# Editing a minibinder against an actinomycete polyketide cyclase family protein

Target, a polyketide cyclase/dehydrase/lipid transport protein from Actinomycetes, or one domain of it: MATVRVEAFVDVTAERAWEAIADVGAVHERLLPGRVVAAEIDGDLRTLTMPGGARIRERIVAVDHELRRLAYSVIDGQALPLTYHHAAFQVVEGDGRTRIVWTTDLLPDALAPAVRARVERGILELKAVLEAAA

Starting binder, 72 residues: HLNLEGLTPAERRKAQQREAEKTIEALLAIYEVLQAIDRAAGGKDKRAQRGMRILEEIIARIAEIYFADAFV

Structure prediction before any mutation:
């Protein structure tokens, strides 16, 4: 089991950052413009349509408004041969600043550097999108 | 073997991604052998550990080239 953790400060309030993250059906517009074409929600399942038409299925495990934490798992359709995936976004407020923490637990361990490279790019993209929308 | 002749750019990309996936799977099979060797040595086999880190780096490079946006 490998864990990848990345963090970024964002120049928006914790409330606005969390509002965007918690709006799970709008991920393609509010968090991942240009990476995801469409998102559909059916109960706790989220289906993403990627550029080129590929589909990724995710389970929304928890939307915790008290902790400001979204937990989710990719369960089908991703190209990397992961056998386990669980991720979370958490919005943390401290010292007058908002920080987003993104953690990903994965198997096999051998894929951890590939996942880190993606999430390191992803957290910076997320920061830019949130700050542009403010 | 991969034959790219006559493919559109999109078809060529998909064919290259399929070959890259097969390569990653082969590298993972080798990684699992090294991991088993290191586990049998109580996590103290430095040569197996070095081999695992090399494979991790190779896999990450392949993923960056062919699957940069494959993951959310």
């Amino acid at each position: 089991m490998a864990t990848v953790r990345v963090e970024a400060f964002v120049d928006v309030t914790a409330e606005r950052a969390w509002e965007a993250i918690a709006d799970v059906g709008a991920v393609h517009e509010r968090l991942l413009p240009g990476r995801v074409v469409a998102a559909e929600i059916d109960g706790d399942l989220r289906t993403l349509t990627m550029p080129g038409g590929a589909r990724i299925r995710e389970r929304i495990v928890a939307v915790d408004h008290e902790l400001r934490r979204l937990a989710y798992s990719v369960i089908d359709g991703q190209a990397l041969p992961l056998t386990y995936h669980h991720a979370a976004f958490q919005v943390v407020e401290g010292d007058g600043r908002t920080r987003i923490v993104w953690t990903t637990d994965l198997l096999p361990d051998a894929l951890a550097p590939a996942v880190r490279a993606r999430v390191e790019r992803g957290i910076l993209e997320l920061k830019a999108v949130l700050e542009a929308a403010a | 073997h991969l034959n790219l002749e006559g493919l559109t750019p999109a078809e060529r990309r998909k064919a290259q991604q399929r070959e890259a996936e097969k390569t990653i799977e082969a590298l993972l099979a080798i990684y699992e052998v090294l991991q088993a060797i290191d586990r049998a040595a109580g996590g103290k086999d430095k040569r197996a550990q070095r081999g695992m880190r090399i494979l991790e780096e190779i896999i990450a490079r392949i993923a960056e080239i062919y699957f940069a946006d494959a993951f959310v």

The site comprised a target loop from Gln78 to Leu82, a mostly helical stretch from Pro108 to Arg121, a loop bearing Arg35 and Val36, and strands carrying Met50, Ile56 and Tyr72. The binder met it with two helices and a C-terminal loop. All structures and outcomes described here were computed rather than measured.

## 1. Y31K

Tyr31, on the binder's first helix, rested against target Ala110. Predicted affinity after Y31K stood far below that of the starting sequence, which remained the working design. The variant could not be placed reliably, so no contacts explained the drop, though lysine may be a poor partner for a small nonpolar surface.

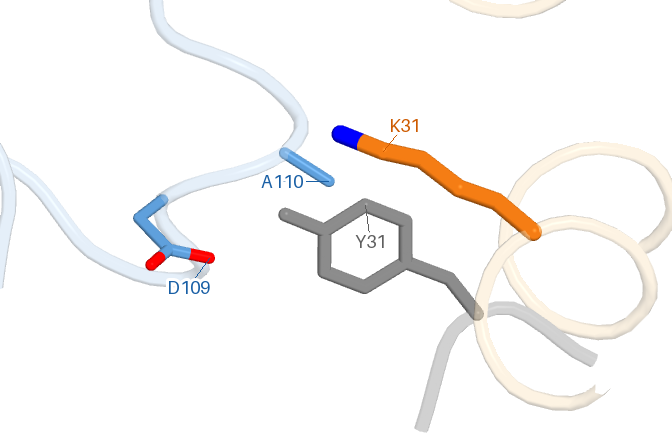
Y31K beside target Asp109 and Ala110, with the old side chain gray, the new one orange and target residues blue. These views use one predicted model apiece and draw its polar contacts as dashes; the discussion ignores those that don't recur across predictions.

## 2. L28A+Y31R

On the same helix, Leu28 touched target Pro81, Pro108 and Leu111, a turn away from Tyr31. The L28A+Y31R variant was predicted to bind worse. Its pose was uncertain, and the cost of trimming the leucine could not be separated from that of the arginine.

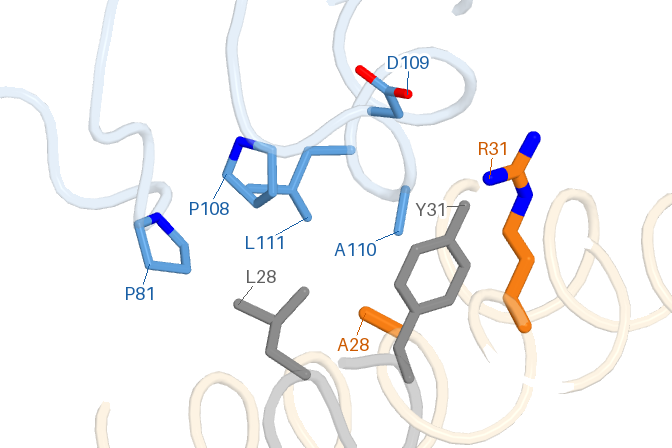
L28A+Y31R near target Pro81, Pro108, Asp109, Ala110 and Leu111.

## 3. Y31F+I59L

This step removed the hydroxyl of Tyr31 and reshaped Ile59, a second-helix residue that grazed target Ala110 and Leu111. The modelled interface was worse than that of the working design. Phe31 still met Ala110, and Leu59 sat more fully against both target residues, so the contacts left the decline unexplained.

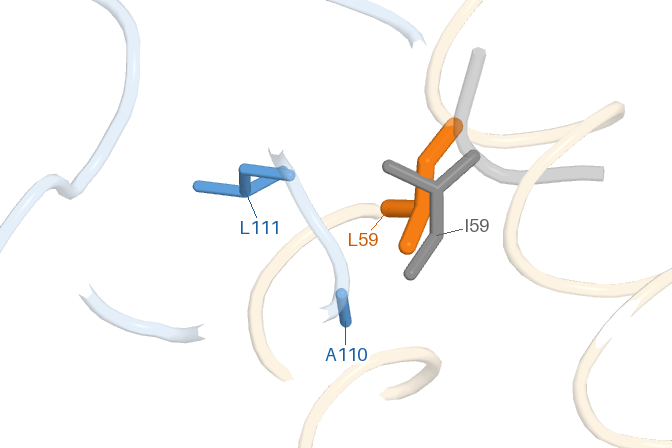
I59L beside target Ala110 and Leu111.

## 4. Y31A+A60Y

Here Tyr31 gave up its ring beside target Ala110, while Ala60, against target Pro113 and Ala114, acquired one. With Y31A+A60Y, the binder's predicted hold was essentially unchanged, and the pair was not kept.

Ala31 only brushed Ala110, and Tyr60 leaned on Pro113. Elsewhere, binder Glu25 reached target Pro81, while target Arg118 gained a backbone hydrogen bond with binder Ala63 and a salt bridge with binder Glu64. These additions may have offset the loss of Tyr31.

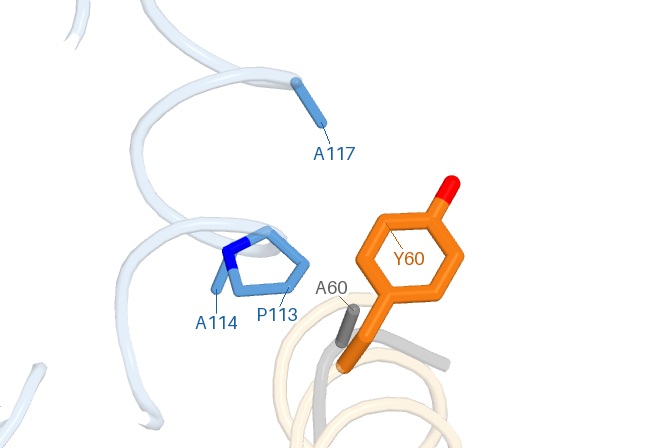
A60Y near target Pro113, Ala114 and Ala117.

## 5. A63W+A70L

Binder Ala63 lay at the fringe of target Leu80 and Ala114, and Ala70 at the fringe of target Ile56 and Ala79. Carrying A63W+A70L, the binder was expected to attach less firmly. No dependable pose emerged, leaving crowding by either larger side chain only a guess.

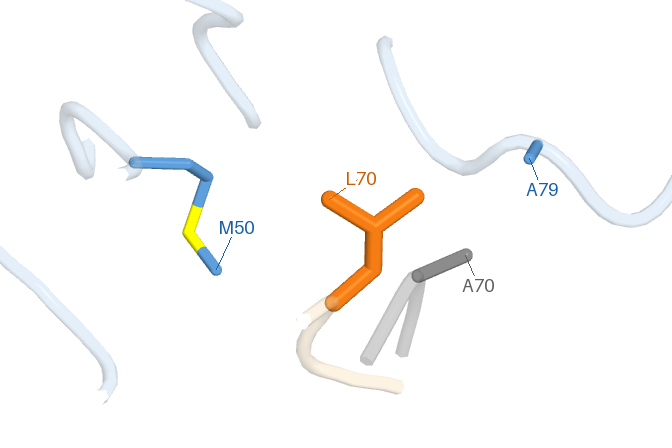
A70L near target Met50 and Ala79.

## 6. E25M+F71L

Binder Glu25 had no consistent partner. Phe71, in the terminal loop, lay against target Gln78, Val115 and Arg118, with a backbone hydrogen bond to the last. Predicted affinity after E25M+F71L rose, and this became the working design.

Met25 settled on target Pro81, while Leu71 occupied a different patch, formed by target Val36, Met50 and Ile56. Both edits matched flexible nonpolar side chains to nonpolar surfaces, and either could have supplied the gain.

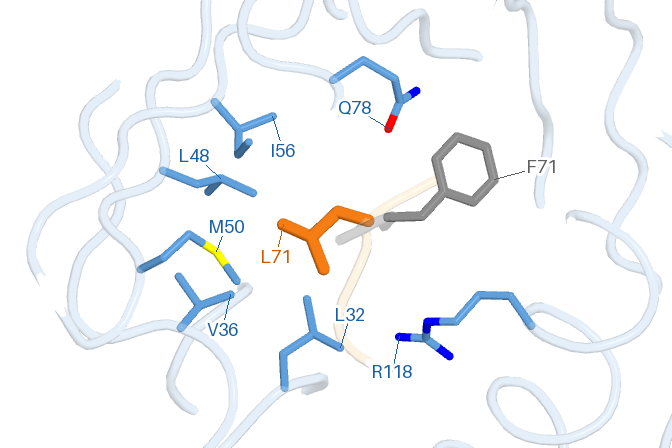
F71L among target Val36, Met50, Ile56, Gln78 and Arg118.

## 7. L28I+I59Y

Binder Leu28 now contacted target Pro108 and Leu111, and Ile59 still skimmed target Ala110 and Leu111. The L28I+I59Y variant was predicted to bind far worse. Without a trustworthy pose the cause stayed open, although a tyrosine at 59 may have needed more room than was available.

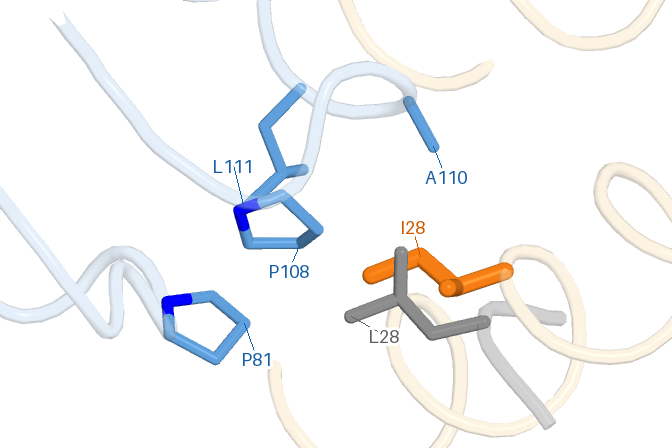
L28I near target Pro81, Pro108, Ala110 and Leu111.

## 8. L28V

This edit shortened the same leucine, facing target Pro108 and Leu111, by one carbon. The computed interface improved, and L28V was carried forward. Val28 retained only Pro108, but binder Tyr31 gained contact with target Asp109. The smaller side chain perhaps let the first helix seat more comfortably.

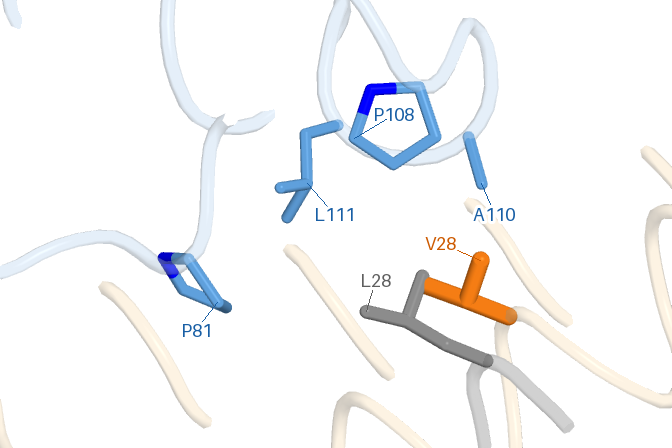
L28V near target Pro81, Pro108, Ala110 and Leu111.

## 9. V72A

The binder's last residue, Val72, touched target Trp102 and made a backbone hydrogen bond to target Tyr72. With V72A, the predicted hold loosened.

Ala72 moved to target Ile56 and bonded through its backbone to target Arg118. Binder Ala68 and Leu71 gained backbone bonds to target Arg35, and Val28 reached target Leu111. However, binder Phe67 left target Leu80, Ala68 lost its bond to target Arg121, and Asp69 lost its salt bridge with Arg35. The valine seemed to help position the whole loop.

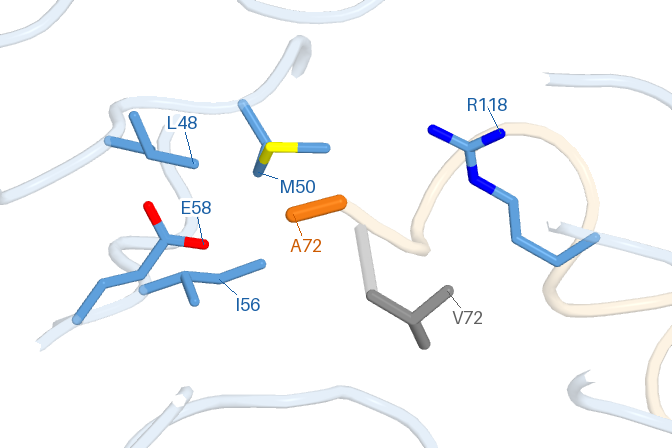
V72A, with the old binder laid onto the new pose, near target Leu48, Met50, Ile56, Glu58 and Arg118.

## 10. A60V+A68P

Binder Ala60 sat on target Pro113 and Ala114, while the backbone of Ala68 bonded to target Arg121. Carrying A60V+A68P, the binder was expected to attach more firmly, and both edits joined the working design.

Both positions kept their partners. Binder Val28 gained target Leu111, while Glu56 and Ala70 drew away from target Ala110 and Leu80, respectively. Valine added nonpolar bulk and proline restricted the backbone, but this step alone could not show which mattered.

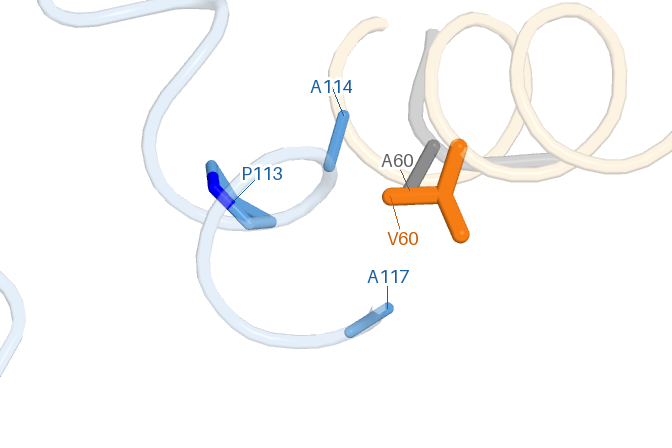
A60V beside target Pro113, Ala114 and Ala117.

## 11. P68R+L71Y

Binder Pro68 held the backbone bond to target Arg121, and Leu71 lay on target Met50 and Ile56. Predicted affinity after P68R+L71Y fell below that of the working design. Arg68 merely grazed target Arg35, and Tyr71 turned to target Gln78, Leu80 and Arg118, much as Phe71 had. The leucine's patch may not suit aromatic rings, though losing the proline could also have contributed.

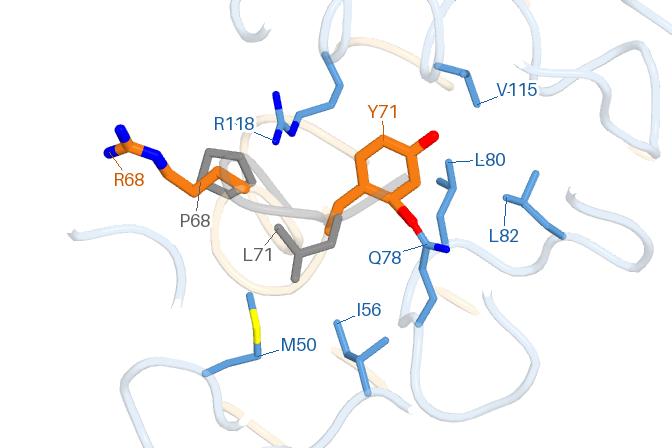
P68R+L71Y with target Met50, Ile56, Gln78, Leu80 and Arg118.

## 12. Q35E+F67L

Gln35, on the binder's first helix, hydrogen-bonded to target Asp109, and Phe67 covered target Ala79 and Leu80. The Q35E+F67L variant was predicted to bind about as well and was not adopted.

Glu35 put a like charge beside Asp109, and Leu67 kept only Leu80. Binder Glu21 and Tyr31 lost target Pro81 and Asp109, respectively. Pro68 left target Arg121 but reached Ala79, and both it and binder Ala63 made backbone bonds to target Arg118, possibly compensating.

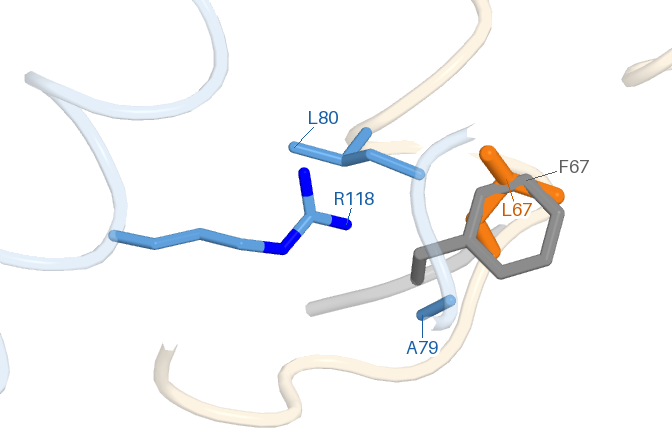
F67L beside target Ala79, Leu80 and Arg118.

## 13. V60A

This step returned Val60, on target Pro113 and Ala114, to alanine. The modelled interface was about level with that of the working design, which kept its valine. Ala60 met the same partners, and the neighbouring contact changes of step 10 reversed. Since valine appeared dispensable, that earlier gain probably came mainly from Pro68, perhaps by stiffening the loop.

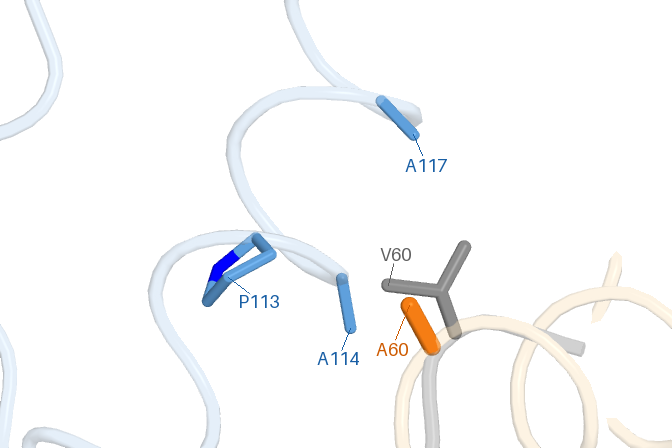
V60A beside target Pro113, Ala114 and Ala117.

## 14. F67Y

This edit added a hydroxyl to the binder ring lying over target Ala79 and Leu80. With F67Y, the predicted hold weakened. Tyr67 kept Ala79 and made a backbone bond to target Arg118, but left Leu80, and binder Pro68 lost its bond to target Arg121. Accommodating the polar group may have pulled the ring off Leu80, which both phenylalanine and leucine had reached.

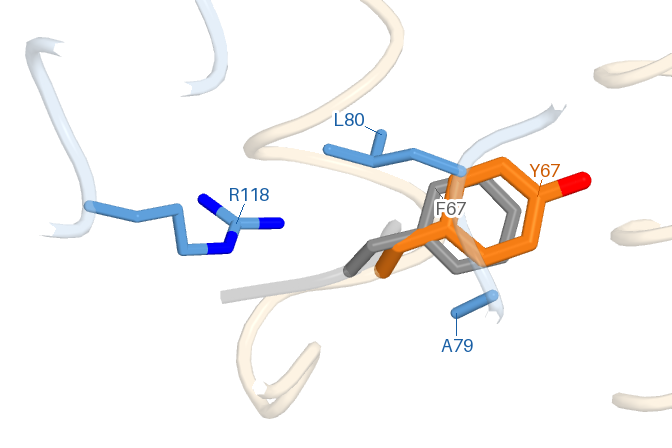
F67Y beside target Ala79, Leu80 and Arg118.

## 15. Q35H+E56Y

Binder Gln35 bonded to target Asp109, and Glu56, on the second helix, rested on target Pro113. Carrying Q35H+E56Y, the binder was expected to attach far less firmly. His35 had no stable partner, although Tyr56 covered target Ala110 and Pro113 and binder Ala70 regained target Leu80. The missing hydrogen bond hardly explained so large a drop, since step 12 had tolerated its loss.

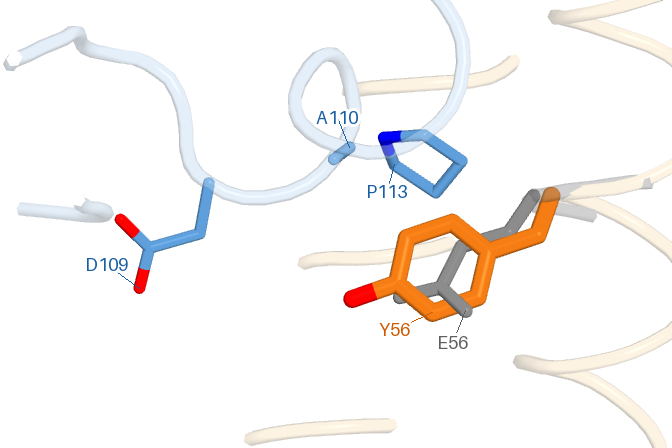
E56Y near target Asp109, Ala110 and Pro113.

## 16. E21R

Glu21, on the binder's first helix, lay against target Pro81. Predicted affinity after E21R stood above that of the working design, and the edit was kept.

Arg21 preserved that contact and added a hydrogen bond to the backbone of target Ala79. Binder Ala70 and Leu71 also picked up target Leu80 and Val36, respectively. Arginine can donate to a backbone carbonyl where glutamate cannot, which plausibly accounted for the gain.

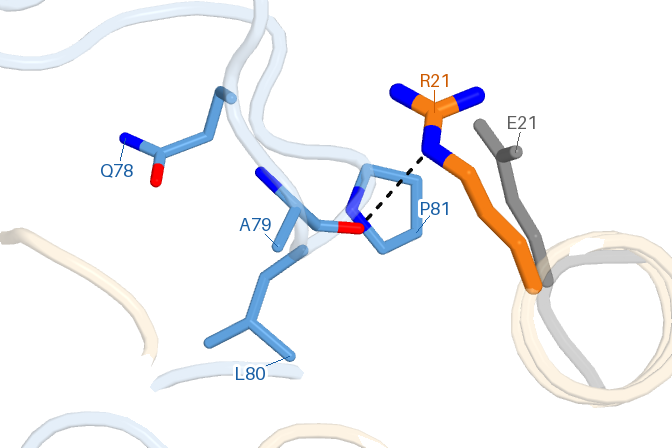
E21R beside target Gln78, Ala79, Leu80 and Pro81.

## 17. V28F+R39Y

Binder Val28 nestled among target Pro108, Ala110 and Leu111, while Arg39 scarcely reached target Asp109. The V28F+R39Y variant was predicted to bind far worse. Phe28 added target Pro81, but Tyr39 found no lasting partner and binder Tyr31 lost Asp109. The ring at 28 may have propped the helix away, consistent with step 8, though R39Y could have shared the blame.

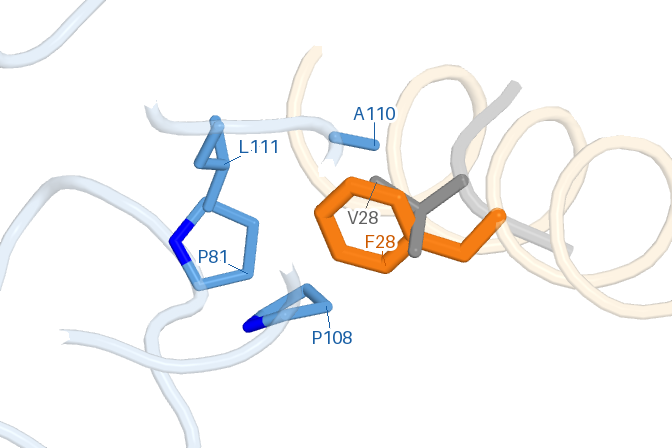
V28F among target Pro81, Pro108, Ala110 and Leu111.

## 18. A70V

Binder Ala70 touched target Leu80 and made a backbone bond to target Arg118. The computed interface for A70V was about equal to that of the working design, so alanine stayed. Val70 kept both interactions and also pressed against target Ala79 and Arg118, extra contact that brought no evident benefit.

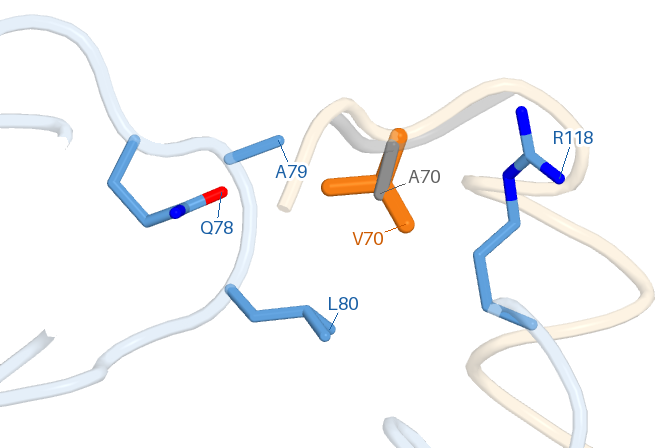
A70V beside target Gln78, Ala79, Leu80 and Arg118.

## The final design and what the predictions favored

The best design was that of step 16, carrying E21R+E25M+L28V+A60V+A68P+F71L. It was predicted to bind far better than the start, with a confidently modelled interface.

Final binder: HLNLEGLTPAERRKAQQREARKTIMALVAIYEVLQAIDRAAGGKDKRAQRGMRILEEIIVRIAEIYFPDALV

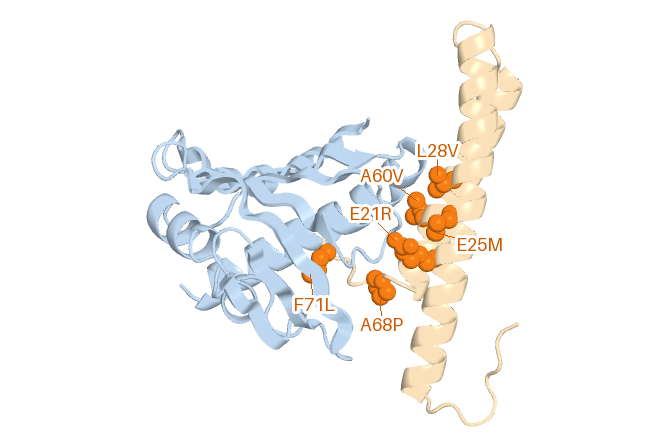
The final complex, with the target pale blue, the binder pale orange and side chains that differ from the start as orange spheres.

On the binder's first helix, the predictions favored arginine at 21 to reach the target backbone at Ala79, with nonpolar Ile24 and Met25 around target Pro81. Compact Val28 suited the surface around target Pro108, while Tyr31 and Gln35 engaged target Asp109. On the second helix, alanine or valine served at 60, Glu56 rested on target Pro113, and Glu64 paired with target Arg121.

In the binder's terminal loop, the favored arrangement had a nonpolar residue at 67 on target Leu80, proline at 68, and Asp69 opposite target Arg35. Alanine or valine sufficed at 70. Leu71 lay against target Val36, Met50 and Ile56, and Val72 held the chain end at target Tyr72 and Val115.

The predictions argued directly against lysine at 31, tyrosine at 67 and alanine at 72. Aromatic residues at 28, 39, 56, 59, 63 and 71 also appeared in poorer variants, though always alongside another change. Added bulk often made more contacts without improving predicted binding.